Designing a minibinder for a DUF434 protein

A tyrosine set in a loop, between a glycine and an arginine, marks this site on a DUF434 domain-containing protein from Thermococci. The binder has 73 residues and meets the site with two helices. All structures and outcomes here are computed, and no affinity is measured.

Target: MLIDAYRDLKYLLNRGYRKKYALEFVANHYRLTKGERYLLARCAFSDEWIDEVRRKLLRPEELGGRVLGIDGFNVLITLESLLEGRAILCEDGLVRDLKYQGRYRLNEGTERLIGDLARALAGLGVEKAVFFYGSAVPKSGEVKGLTEKALLREGVNSEVRLVKSPDFELKAFETVATADIGIISKVPHVFDLAAYVGRLAGWEAGDLFELLEKT

Starting binder: MSEREKRIISLLRQIRSSTEILIREIEEFIRAVEEYDRAGSEESRERVEETAEIVMMIMDFIPLLTSYLKAAL

The predicted pose of the binder on its target:
Amino acid sequence: MLIDAYRDLKYLLNRGYRKKYALEFVANHYRLTKGERYLLARCAFSDEWIDEVRRKLLRPEELGGRVLGIDGFNVLITLESLLEGRAILCEDGLVRDLKYQGRYRLNEGTERLIGDLARALAGLGVEKAVFFYGSAVPKSGEVKGLTEKALLREGVNSEVRLVKSPDFELKAFETVATADIGIISKVPHVFDLAAYVGRLAGWEAGDLFELLEKT
Amino acid sequence: MSEREKRIISLLRQIRSSTEILIREIEEFIRAVEEYDRAGSEESRERVEETAEIVMMIMDFIPLLTSYLKAAL
């Protein structure tokens, strides 16, 4: 059922129909649950989109000397999901969490994850790392402070900003670390920072097709 | 009932459901065309394009169901 819905969704997407309409029709046709709809919305894409992301994705060795705009909470959520075994490698090659709602919550593990990010950024040799955290997220100021301390400790040239709209700010960057499709579509280069950090830590994303075949 | 017969009945129910949806979306398309004829606005033109896309999408899907039914027979 879910694998059949995935195949039929891909068929419609590759014929040029917008995902909003194709997914709504397919989900109703197969009577998909909200979770199943979310999985397809998040992880299934047209071949054209997959090709676009392939062209935009940078390898770690390509980040030297670049200014990297970082979608702070998006990256933290994904990295936390990798640690907890709740992340999946999506069809476009980006790792995403499977949570369908909720804001990032500061917790006991946050400082460690930020430390892992800072060490990874130091190893990548970026010219500058610019973090954007949404100011409306509770305790975002504490997360900013933790991020600043970790980046200073690792010697990463950086800026950490609280902003109303990380999406708006990130669209002005040439190279962005995010899994948000709205941002990816607007920028020329993307790096999957959370996936890279997770790989260094030995945390693996789940396989999309194993999940689709279970139902 | 056999597994083959269960599969065929399931596919026929899916085809019926898709047909019911198509009928509703054709009605929306007709209304959008009538509104555009009356108003001529950019908003009404966009609605025509949207409803046309949905109708064409469902029509493209129906032959795929035919393929599935043929394979199940």

Each variant is compared with the parent, the best design so far. Swaps always name binder residues.

1. Problem: Binder D60, on helix 2, forms a salt bridge with target R15 and hydrogen bonds with Y17 and, through backbone, Y11. True or false: D60N changes predicted binding very little. Solution: False; it deteriorates sharply, and no reliable pose emerges. Asparagine is similar in size but neutral, so the lost charge is the likely cause.

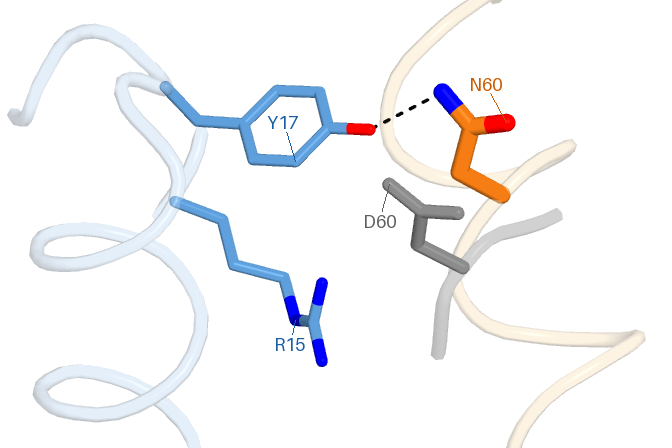
D60N beside target R15 and Y17, with the old side chain gray, the new one orange and target residues blue. The close-ups each come from a single predicted structure, whose polar contacts are dashed; some don't hold up in repeat predictions, and the text doesn't count them.

2. Problem: Binder Q14 touches target H29, E50 hydrogen-bonds to target Y21, and M57 nestles among target L12, Y17, Y21, A22 and F25. Does Q14V+E50V+M57Y weaken or strengthen predicted binding? Solution: It weakens it greatly, leaving the placement uncertain. Tyrosine may crowd methionine's pocket, but the three swaps cannot be separated.

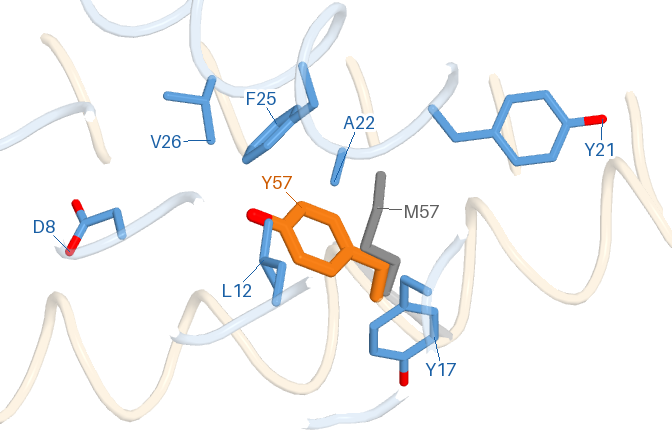
M57Y, overlaid on the parent's pose, among target residues including L12, Y17, Y21 and F25.

3. Problem: Binder F61 lies against target D8, L12, F25 and H29. True or false: F61R would outperform the parent. Solution: False, it is predicted to fall far short, with no dependable pose. Although D8 is nearby, this largely nonpolar patch probably resists burying a charge.

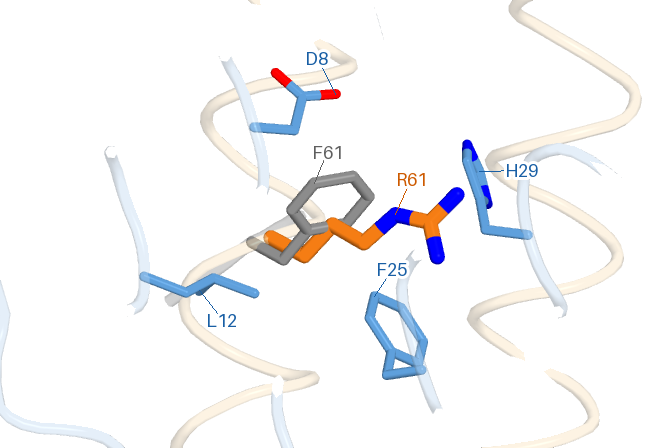
F61R, overlaid on the parent's pose, with target D8, L12, F25 and H29.

4. Problem: On helix 1, binder Q14 touches target H29, I21 touches target F25, and E27 has no lasting contact. True or false: Q14R+I21V+E27D changes predicted binding very little. Solution: False; it improves, and this variant becomes the parent. R14 forms a salt bridge with target D8 and hydrogen bonds with H29 and Y30, while V21 still meets F25 and D27 stays clear. Binder E50 loses its hydrogen bond, and L65 and Y68 lose some packing. The new polar links may outweigh those losses, though no single swap can take the credit.

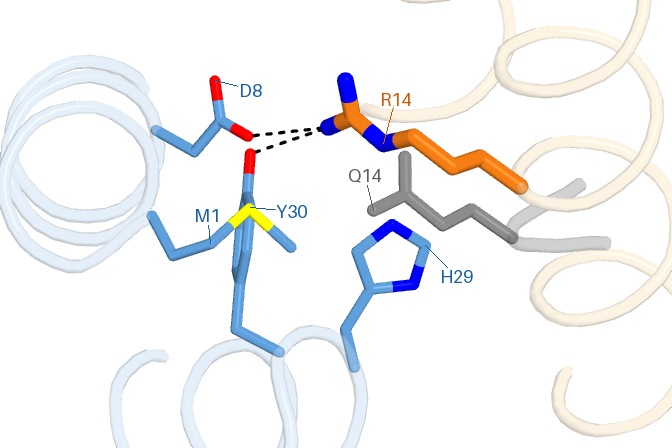
Q14R with target M1, D8, H29 and Y30.

5. Problem: Binder S10, on helix 1, makes no consistent contact with the target. Does S10D weaken or strengthen predicted binding? Solution: It strengthens it, and the swap is kept. D10 makes no consistent contact either, so the contacts leave this gain unexplained.

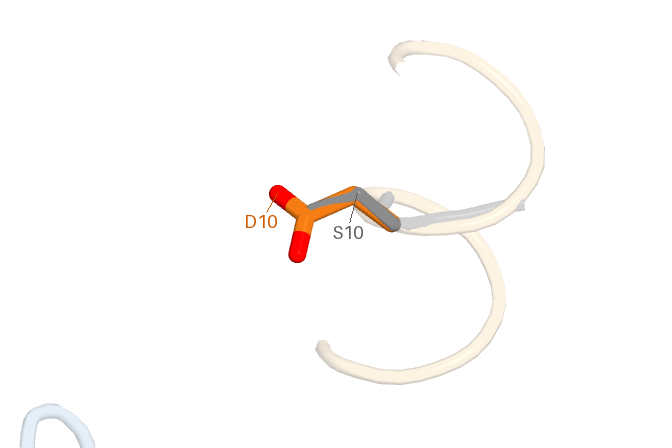
S10D, with no target residue near enough to draw.

6. Problem: Binder Y68, on helix 2, hydrogen-bonds to target D8. True or false: Y68R would outperform the parent. Solution: True, it is predicted to do so, and it becomes the parent. R68 forms a salt bridge with D8, while binder R14 gives up its own bridge to D8 and its hydrogen bond to Y30. Position 68 may be the better place from which to pair with this acid.

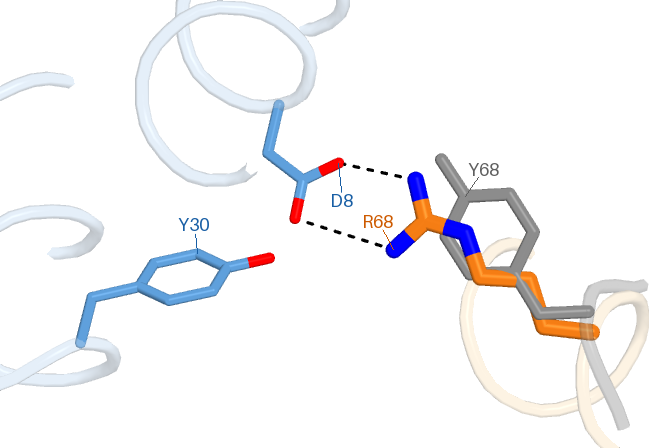
Y68R with target D8 and Y30.

7. Problem: Binder M57 touches target L12, Y17, Y21, A22 and F25. True or false: M57A changes predicted binding very little. Solution: False; it deteriorates severely. Alanine reaches only Y17, presumably leaving a hydrophobic pocket unfilled.

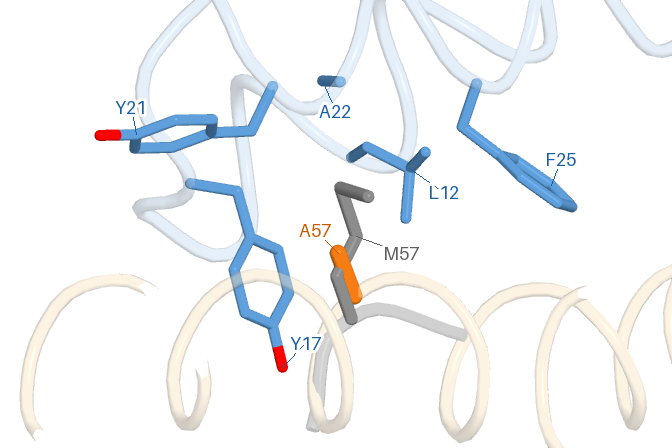
M57A with target L12, Y17, Y21, A22 and F25.

8. Problem: Binder F61 rests on target D8, L12, F25 and H29. Does F61M weaken or strengthen predicted binding? Solution: It weakens it. M61 keeps the first three and adds Y11, but misses H29. Elsewhere in the binder, R14 loses its hydrogen bond to H29 and V21 leaves F25, while S18 gains contact with F25 and R68 bonds to Y30. A flexible chain seems to fit this patch less well than a flat ring.

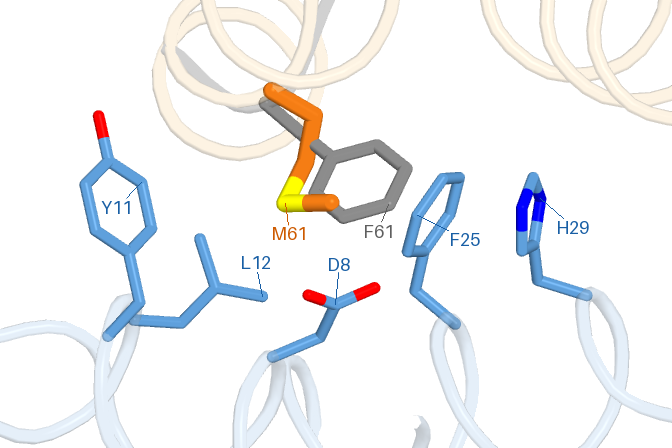
F61M with target D8, Y11, L12, F25 and H29.

9. Problem: Binder V21 touches target F25, E50 touches target Y21, and L65 just grazes target H29. True or false: V21M+E50R+L65F would outperform the parent. Solution: False, it is expected to underperform. M21 and R50 keep the same partners, F65 settles against H29, and binder S18 gains F25, but R14 loses its hydrogen bond to H29. Added bulk may disturb the fit, though which swap is responsible is unclear.

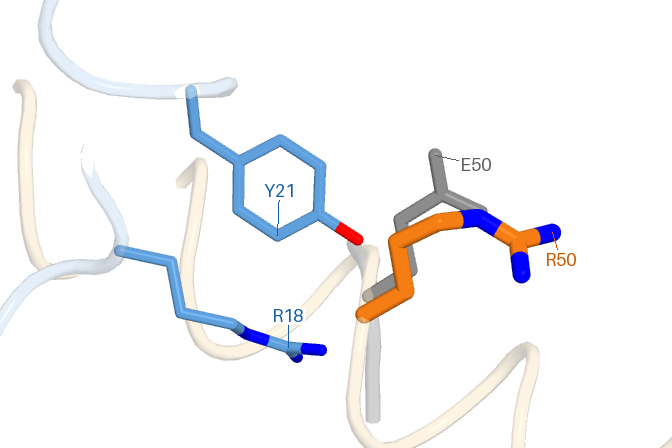
E50R with target R18 and Y21.

10. Problem: Binder E50 leans on target Y21. True or false: E50S changes predicted binding very little. Solution: True, and the parent stays. Serine still touches Y21, suggesting that this contact needs neither a long side chain nor a negative charge.

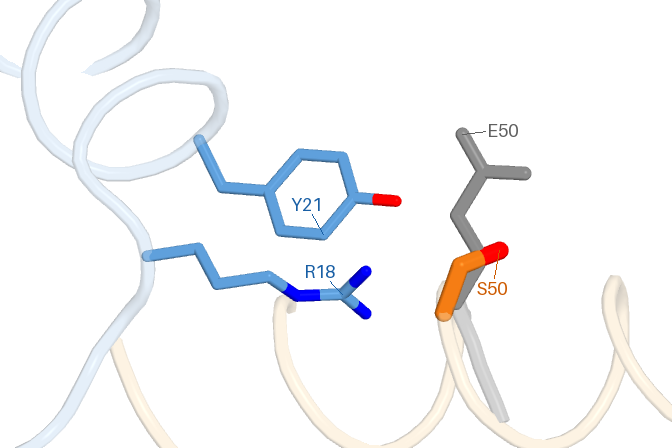
E50S with target R18 and Y21.

11. Problem: Binder R14 hydrogen-bonds to target H29 and lies against both H29 and Y30. Does R14Q weaken or strengthen predicted binding? Solution: Neither; it holds steady, and R14 is retained. Glutamine loses Y30 but keeps both interactions with H29. With binder R68 now paired to target D8, a charge at 14 appears dispensable.

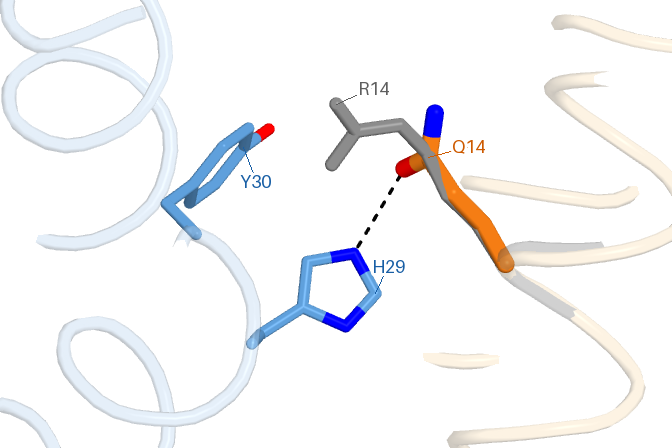
R14Q with target H29 and Y30.

12. Problem: Binder M57 sits between target L12, Y17, Y21, A22 and F25. True or false: M57F would outperform the parent. Solution: False, it is predicted to do far worse, and its pose is unresolved. Taken with the alanine and tyrosine variants, this suggests a pocket that needs filling but cannot take a rigid ring.

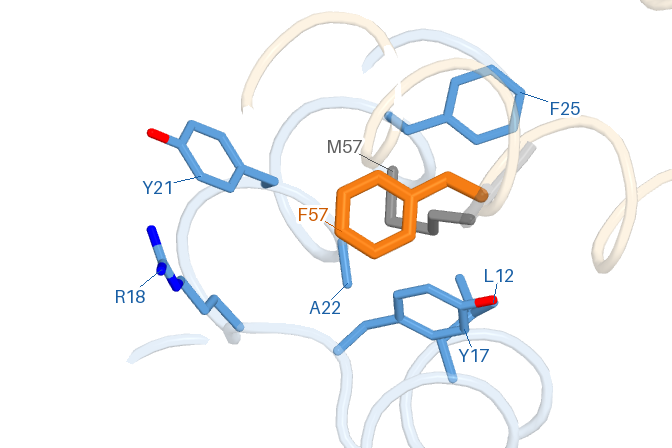
M57F among target residues including L12, Y17, Y21 and F25.

13. Problem: Binder F61 covers target D8, L12, F25 and H29. True or false: F61E changes predicted binding very little. Solution: False; it deteriorates steeply, with no trustworthy pose. Glutamate would bring a charge against nonpolar residues and the like-charged D8. Since arginine also fares badly, the patch seems to reject either sign.

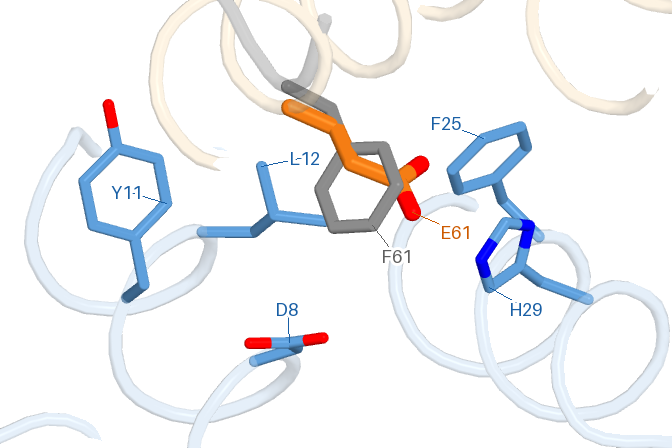
F61E, overlaid on the parent's pose, with target D8, Y11, L12, F25 and H29.

14. Problem: Binder R68 forms a salt bridge with target D8. Does R68A weaken or strengthen predicted binding? Solution: It weakens it. Alanine has no lasting target contact. Binder R14 regains its bridge to D8 and its hydrogen bond to Y30, but these apparently do not make up for the loss.

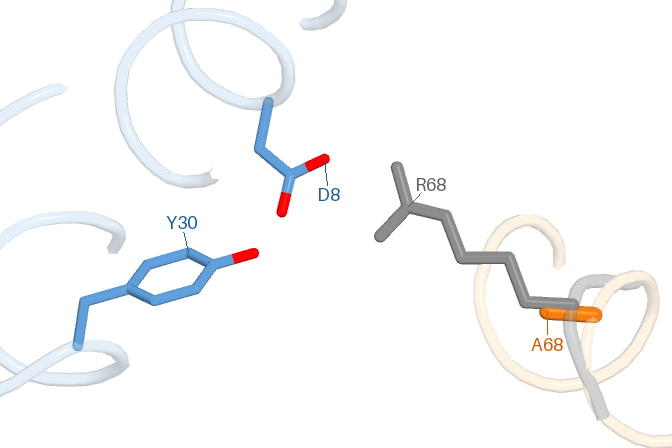
R68A with target D8 and Y30.

15. Problem: Binder A52 has no regular target contact. E53 touches target Y17 and Y21 and holds R18 by a salt bridge and a hydrogen bond to its backbone, while F61 meets target D8, L12, F25 and H29. True or false: A52I+E53D+F61Y would outperform the parent. Solution: False, the two are predicted to tie, so the parent stays. I52 remains clear, D53 only brushes Y17, and binder S18 loses its hydrogen bond to H29. Y61 keeps the ring's contacts and adds a hydrogen bond to D8. Gains and losses may cancel, but their separate effects are unknown.

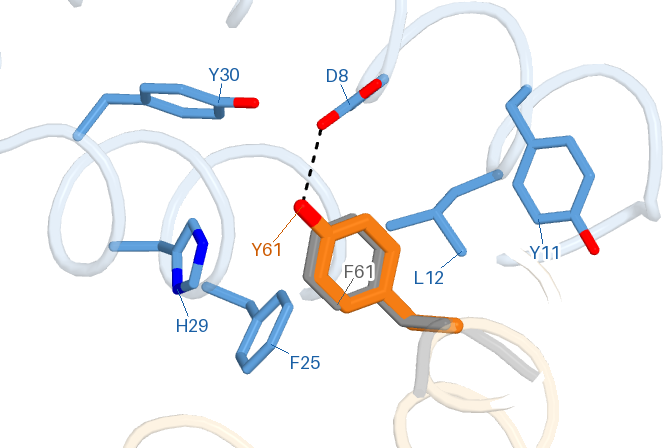
F61Y among target residues including D8, L12, F25 and H29.

The best design is variant 6, which carries S10D+Q14R+I21V+E27D+Y68R. Its modelled interface is confident, and it is predicted to bind far better than the starting binder.

Final binder: MSEREKRIIDLLRRIRSSTEVLIREIDEFIRAVEEYDRAGSEESRERVEETAEIVMMIMDFIPLLTSRLKAAL

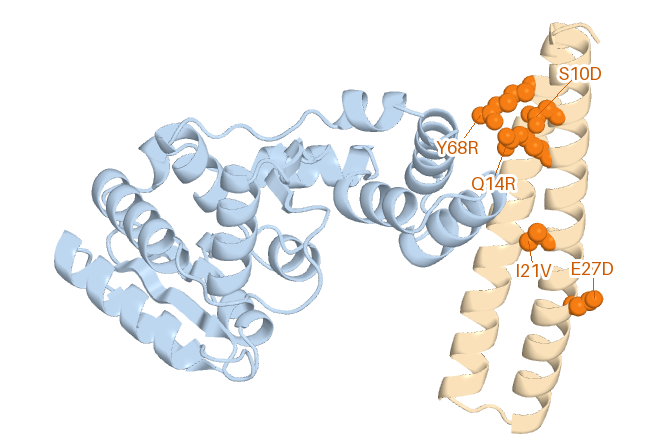
The final complex, with the target pale blue, the binder pale orange and side chains that differ from the start as orange spheres.

The predictions favor a binder anchored by helix 2. Position 57 suits methionine, long and flexible, in the pocket of target L12, Y17, Y21, A22 and F25. Position 61 suits an aromatic ring against target L12, F25 and H29: phenylalanine, or perhaps tyrosine, which is tested only alongside other swaps. Around this core, they favor aspartate at 60 beside target Y17 and arginine at 68 paired with target D8.

On helix 1, arginine or glutamine at 14 can hydrogen-bond to target H29, and aspartate at 10 helps for reasons the contacts do not show. Position 50 tolerates serine. The predictions argue against alanine or a ring at 57, a charge or methionine at 61, asparagine at 60 and alanine at 68.